The target is a chemotaxis protein, or possibly one domain of it, and the binder is an antibody Fv. The site spans helix, strand and loop residues, including the target's C-terminal tail.

Target sequence: MPLPIVIADDSLLARKLLTKALPGGWDVEVTYAANGREALALYRDGKASVMFLDLTMPDMSGYQVLETLRHEDLNTFVIVVSADIQPQAQARVRELGAIAFVAKPVTSEALLPILKEYGLYA

Starting design: VH: QVQLQQPGAELVKPGASVKMSCKASGYTFTSYIMTWVKQRPGQGLEWIGDIDPYSGRTNYNEKFKSKATLTVDTSSSTAYMQLRSLTSEDSAVYYCARKFHNLPRGLAGIAYWGQGTSVTVSS VL: DIVLTQSPVSLAVSLGQRATISCRASESVRKILLNVLYWYQQKPGQAPKLLIYRASKLQSGIPARFSGSGSRTDFTLTIHPVEADDVATYYCQQSLSLPRTFGGGTKLEIK

Computed backbone of the complex, before any changes:
Amino acid sequence: MPLPIVIADDSLLARKLLTKALPGGWDVEVTYAANGREALALYRDGKASVMFLDLTMPDMSGYQVLETLRHEDLNTFVIVVSADIQPQAQARVRELGAIAFVAKPVTSEALLPILKEYGLYA
Amino acid sequence: QVQLQQPGAELVKPGASVKMSCKASGYTFTSYIMTWVKQRPGQGLEWIGDIDPYSGRTNYNEKFKSKATLTVDTSSSTAYMQLRSLTSEDSAVYYCARKFHNLPRGLAGIAYWGQGTSVTVSS
Amino acid sequence: DIVLTQSPVSLAVSLGQRATISCRASESVRKILLNVLYWYQQKPGQAPKLLIYRASKLQSGIPARFSGSGSRTDFTLTIHPVEADDVATYYCQQSLSLPRTFGGGTKLEIK
Repeated sequence: MPLPIVIADDSLLARKLLTKALPGGWDVEVTYAANGREALALYRDGKASVMFLDLTMPDMSGYQVLETLRHEDLNTFVIVVSADIQPQAQARVRELGAIAFVAKPVTSEALLPILKEYGLYA
Repeated sequence: QVQLQQPGAELVKPGASVKMSCKASGYTFTSYIMTWVKQRPGQGLEWIGDIDPYSGRTNYNEKFKSKATLTVDTSSSTAYMQLRSLTSEDSAVYYCARKFHNLPRGLAGIAYWGQGTSVTVSS
Repeated sequence: DIVLTQSPVSLAVSLGQRATISCRASESVRKILLNVLYWYQQKPGQAPKLLIYRASKLQSGIPARFSGSGSRTDFTLTIHPVEADDVATYYCQQSLSLPRTFGGGTKLEIK
């Protein structure tokens, strides 16, 4: 069965670029969310074993998504993807339970070590 | 330096309640889940439950759900566990502990431990 | 509940030799490709100390003579070479399923 993953970013271009950066041969089923509310709904539908999460989205930010996911004692691996590389932002998302922080633009080379460390990719 | 300070001993009577503290320092208290573990003398370890100090949300081992109540006081960075209806089976050391990270449950080990509170229930 | 069975209950090993401790789970503790299995060391009068996380990864500050291996239901803690400081009780622990559960412990002594 393909691994269900969510890419949550309000930018269509960002979602396409991240999809292209996913490692070859990764057996996944991708679903997209344009905001935090959609990302949470997909998680609750069992479609987010892994969630790639942008921090700056309208309506509900990536921080608010992480806070909500932490309160729900999650079964999702969250990888934050952001242009904001400030150390404070990186530390905060780790405290909220993200397994990793990846700077935009995302590459397969940046993703592979993270995915292997957490047993998501062979 | 992450530190979890617990009182060393509590002597209590059967049928009574005891509330023990776990004072946290060296980190942002509301940012990390607190775990409680029981160990009877000469025996293994049992997970009691977790509390998220940010929200107050708890997860309990079903075995302990009618025995233990986990709370926090964020103004004093202190977690509490109350044990009710004490019996000799409750005589044990009780640890508060913190996971290394707030990763999804199951991904982080319990790296920071208090010294434990020894509860003795005497008849 | 996932039951963790450790063997042996106790063992005695000569200084410099290899100690091998087994942990068997009643159900798989693997999530996707990760084994959600931990090893702790506990000396008398002390709190447990985390040695190994996710079955095989060495916790920061732990000597390299400790190693973990195994997958799904069968796990091993290896101590090589055994030193006097290793006299303790060792516990495995799973966090894949609630309730989180520990093994019954294995007491290591020096011959």

Residues are numbered sequentially along each chain. All structures and binding outcomes are computer predictions, not measurements.

## Variant 1: heavy-chain D52N

For heavy-chain D52N, predicted binding to the target is about level with the starting design. D52, in CDR-H2, forms a salt bridge with target R70, whereas the neutral asparagine only grazes target R70, H71 and D73. The charge therefore appears dispensable here. The starting design is retained.

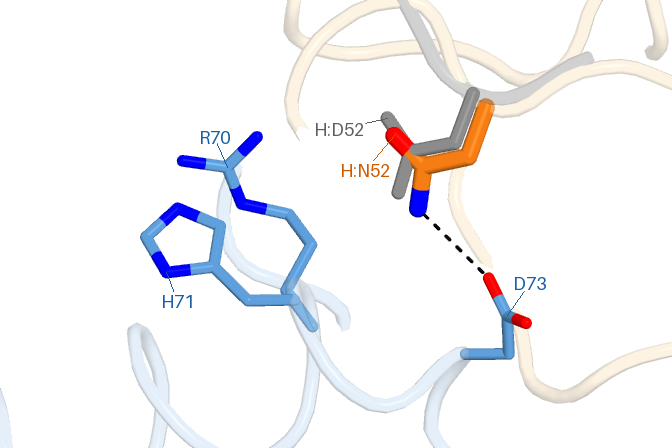
Heavy-chain D52N beside target R70, H71 and D73, with the old side chain gray, the new one orange and target residues blue. In every panel, a dashed line is a polar contact in that particular model; the discussion ignores those that don't recur across predictions.

## Variant 2: heavy-chain D52Y

The heavy-chain D52Y change seems to hurt predicted binding. Tyrosine gives up the salt bridge, lies against target E72 and D73, and hydrogen-bonds to D73. Other contacts shift, with heavy-chain T30 losing its hydrogen bond to target R70 and heavy-chain S55 leaving target H71. Since asparagine is tolerated, bulk is a likelier cause than lost charge. The replacement is dropped.

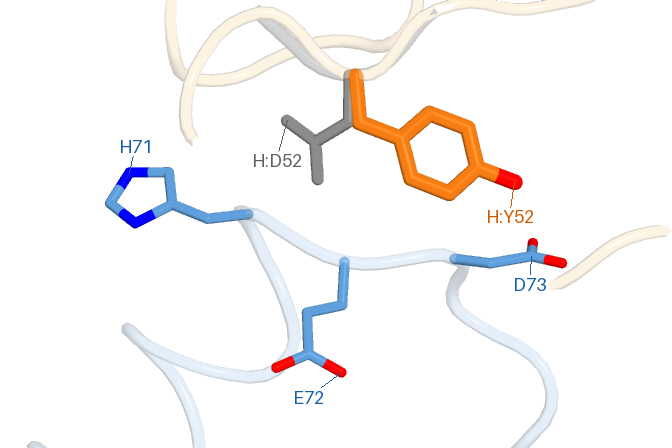
Heavy-chain D52Y with target H71, E72 and D73.

## Variant 3: light-chain R54Q

Under light-chain R54Q, the interface is expected to become neither stronger nor weaker. The CDR-L2 arginine pairs with target E117 and rests on target Y118, while glutamine makes no lasting contact. Heavy-chain L103 and P104 gain contacts with target Y118 and F77, respectively, which may compensate. R54 stays.

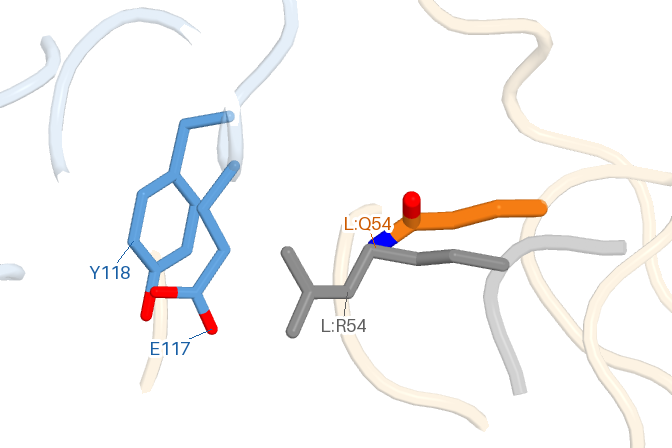
Light-chain R54Q with target E117 and Y118.

## Variant 4: heavy-chain S55G and L103N, light-chain L34F

For heavy-chain S55G and L103N with light-chain L34F, predicted binding is far lower. Beforehand, S55 touches target H71, L103 in CDR-H3 meets target I99, and L34 in CDR-L1 covers target F77, Y118 and G119. The variant cannot be placed reliably on the target. Disturbing the two hydrophobic leucine contacts may be responsible, but no replacement is isolated, and none is kept.

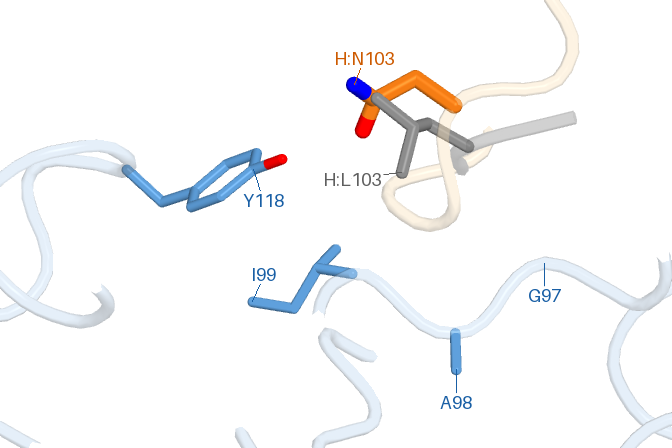
Heavy-chain L103N with target G97, A98, I99 and Y118.

## Variant 5: heavy-chain D52Q

The heavy-chain D52Q change seems to do little to predicted binding. Glutamine only brushes target R70 and D73, and both the salt bridge and the heavy-chain T30 hydrogen bond to R70 disappear. As with asparagine, a neutral amide appears acceptable. The starting design remains the best design so far.

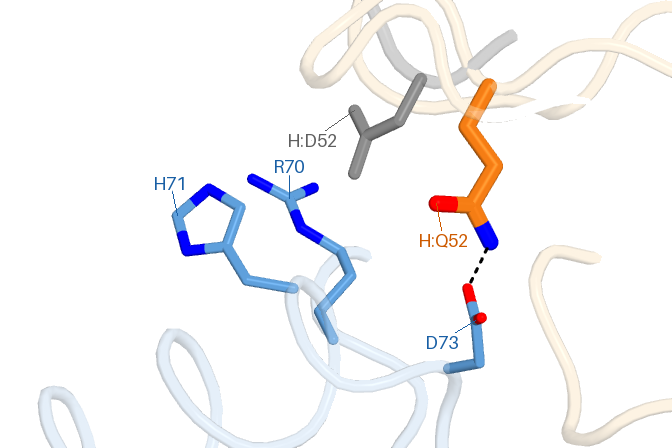
Heavy-chain D52Q with target R70, H71 and D73.

## Variant 6: heavy-chain S31G, light-chain I32G and L34N

Under heavy-chain S31G with light-chain I32G and L34N, the interface is predicted to become much weaker. S31, in CDR-H1, originally hydrogen-bonds to target R70 and E95. I32 sits against target L3 and L120, next to the patch covered by L34. No dependable binding arrangement emerges. Stripping hydrophobic side chains from CDR-L1 is a plausible cause, although S31G may contribute. All three are discarded.

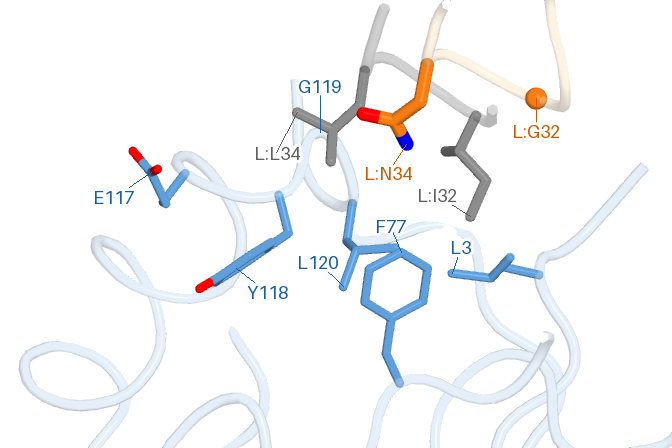
Light-chain I32G and L34N with target L3, F77, Y118, G119 and L120.

## Variant 7: heavy-chain L103F

For heavy-chain L103F, predicted binding is higher. Leucine contacts target I99, whereas phenylalanine settles on target G97. Glycine has no side chain, so it may offer an open surface for a flat ring. Meanwhile, heavy-chain Y54 switches from target H71 to R70, and heavy-chain S31 and S55 lose their links to R70 and H71, respectively. This becomes the best design so far.

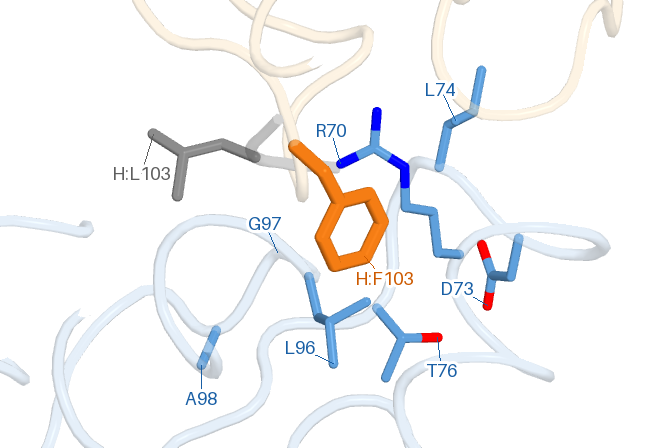
Heavy-chain L103F with target R70, L74, G97 and neighboring residues.

## Variant 8: light-chain R30K

The light-chain R30K change seems to leave predicted binding about where it is. Both side chains are positive, and neither engages the target consistently from this CDR-L1 position. Heavy-chain S55 regains target H71 without evident benefit. The L103F design is retained.

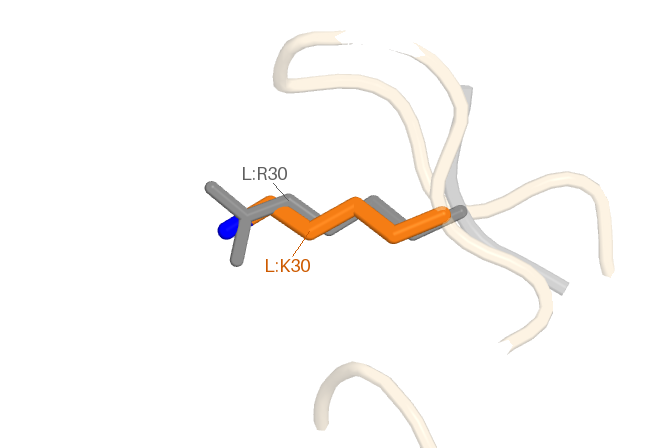
Light-chain R30K, with no target residue near enough to draw.

## Variant 9: heavy-chain N102S, light-chain R30K and K31Y

Under heavy-chain N102S with light-chain R30K and K31Y, the interface is expected to become stronger. Position 102, in CDR-H3, trades a marginal contact with target E95 for marginal ones with target I99 and Y118. K30 stays clear of the target. Y31 lies on target F77 as the lysine does, and an aromatic partner may suit that ring better. Heavy-chain T28 and S31 also gain hydrogen bonds to target E95.

R30K alone is neutral, which points toward the other two replacements without separating them. All three are carried forward.

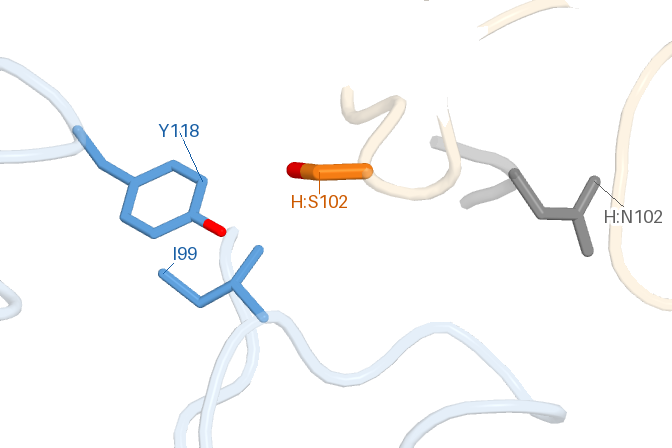
Heavy-chain N102S with target I99 and Y118.

## Variant 10: heavy-chain F100L, A108S and I110L

For heavy-chain F100L, A108S and I110L, predicted binding is lower. None of these CDR-H3 positions holds a contact with the target before or after. Elsewhere, the hydrogen bonds from heavy-chain T28 and S31 to target E95 and from heavy-chain H101 to target R94 are lost, while heavy-chain T30 and light-chain R54 gain new ones. An indirect effect on loop shape is possible. Variant 9 remains the best design so far.

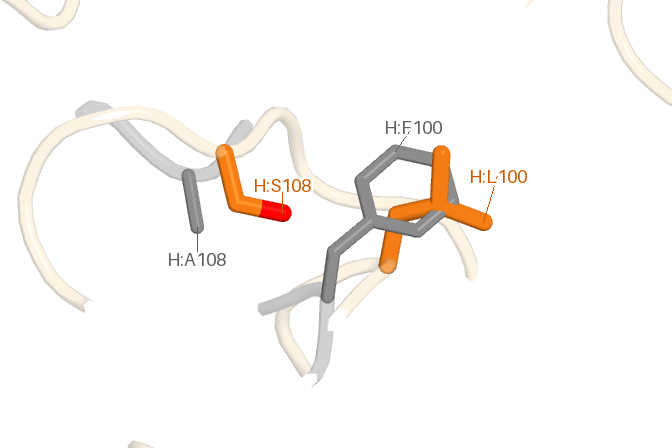
Heavy-chain F100L and A108S, with no target residue near enough to draw.

## Variant 11: heavy-chain I110L

The heavy-chain I110L change seems to hurt predicted binding on its own, so it may account for some of the previous decline. Neither residue stays in touch with the target, and the contacts do not explain the result. The β-branched isoleucine may support the base of the loop, and it is retained.

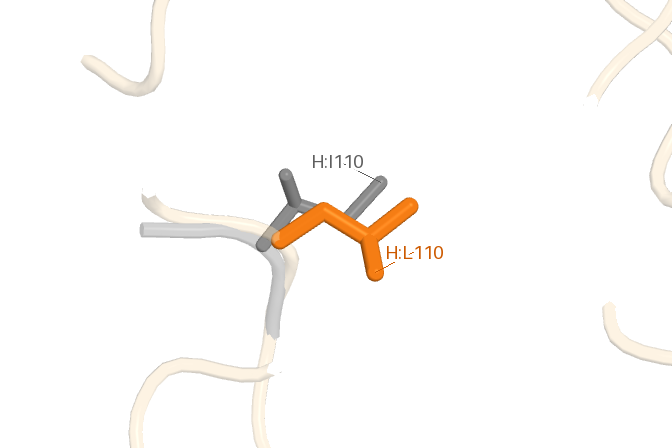
Heavy-chain I110L, with no target residue near enough to draw.

## Variant 12: heavy-chain K99S, G106H and L107I

Under heavy-chain K99S, G106H and L107I, the interface is predicted to become much stronger. Position 99 remains off the target, and position 107 still only skims target F77. Unlike glycine, H106 engages the target, lying against N75 and hydrogen-bonding to it through both backbone and side chain. Neighboring heavy-chain R105 gains a salt bridge with target D73.

This polar fit to the target loop is the most visible explanation, although no replacement is tested alone. All three enter the best design so far.

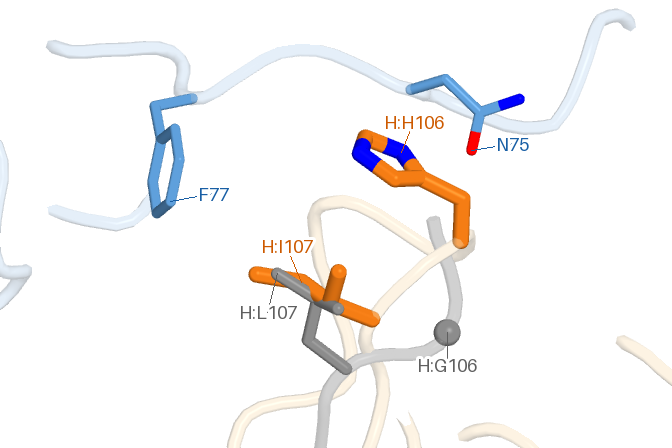
Heavy-chain G106H and L107I with target N75 and F77.

## Variant 13: heavy-chain F103Y

For heavy-chain F103Y, predicted binding is lower. Phenylalanine now nestles against target R70, L74 and G97, while tyrosine keeps only L74. The added hydroxyl may be too large or too polar for this spot. F103 stays.

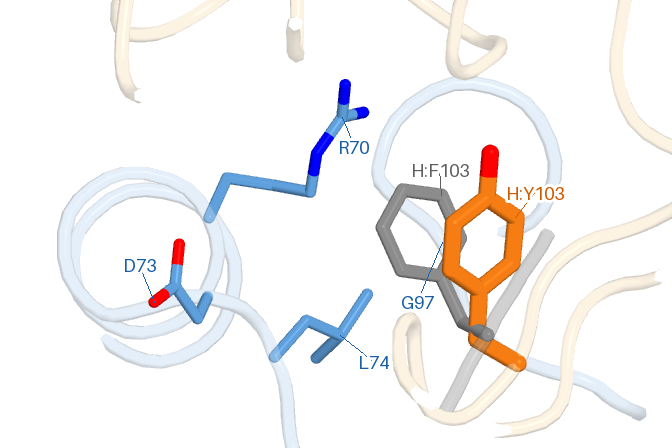
Heavy-chain F103Y with target R70, D73, L74 and G97.

## Variant 14: heavy-chain D52T, Y54I and R105M

The combined heavy-chain D52T, Y54I and R105M change seems to hurt predicted binding severely. T52 loses the salt bridge to target R70, and I54 keeps target R70 and H71 but loses L96. M105 only grazes the target loop, giving up arginine's salt bridge to D73 and its backbone hydrogen bonds to L74 and N75. Because neutral amides are tolerated at position 52, R105M and Y54I are the likelier causes, though none is isolated. All three are discarded.

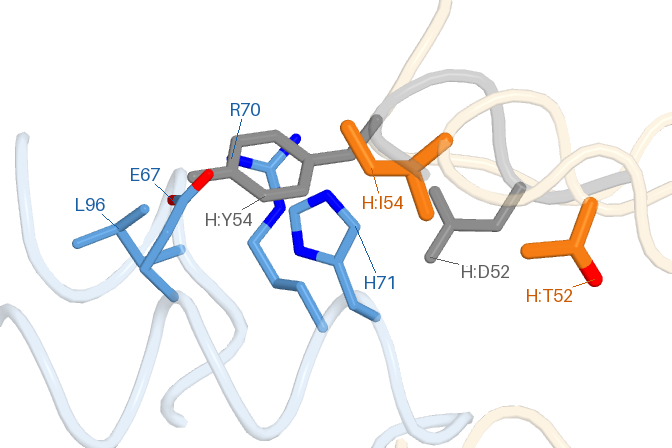
Heavy-chain D52T and Y54I with target E67, R70, H71 and L96.

## Final design

Variant 12 is the best overall, with a confidently modelled interface and much stronger predicted binding than the starting design. It carries heavy-chain K99S, N102S, L103F, G106H and L107I, and light-chain R30K and K31Y.

Final sequence: VH: QVQLQQPGAELVKPGASVKMSCKASGYTFTSYIMTWVKQRPGQGLEWIGDIDPYSGRTNYNEKFKSKATLTVDTSSSTAYMQLRSLTSEDSAVYYCARSFHSFPRHIAGIAYWGQGTSVTVSS VL: DIVLTQSPVSLAVSLGQRATISCRASESVKYILLNVLYWYQQKPGQAPKLLIYRASKLQSGIPARFSGSGSRTDFTLTIHPVEADDVATYYCQQSLSLPRTFGGGTKLEIK

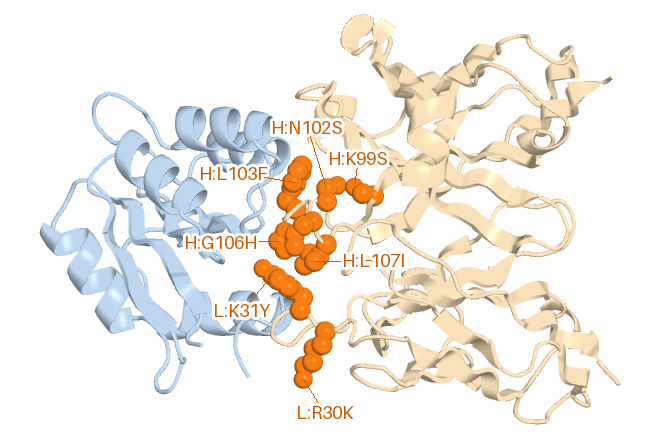
The final complex, with the target pale blue, the binder pale orange and side chains that differ from the start as orange spheres.

## What the predictions favor

On the heavy chain, the predictions favor phenylalanine at 103, against target R70, L74 and G97, over leucine or tyrosine. The best design meets the target's D73–N75 loop with positively charged R105 and hydrogen-bonding H106. It also places aromatic Y54 on target R70, H71 and L96, and small polar T28 and S31 at target E95. On the light chain, Y31 covers target F77, and aliphatic residues at 32–34 meet target L3 and the C-terminal tail. Apart from F103, support for these choices comes from modelled contacts and grouped replacements.

The salt bridges from heavy-chain D52 and light-chain R54 each appear dispensable in the starting design. The predictions disfavor tyrosine at heavy-chain 52 and leucine at heavy-chain 110, even though the latter lies off the interface. They also disfavor the combinations that replace light-chain L34 or heavy-chain Y54 and R105.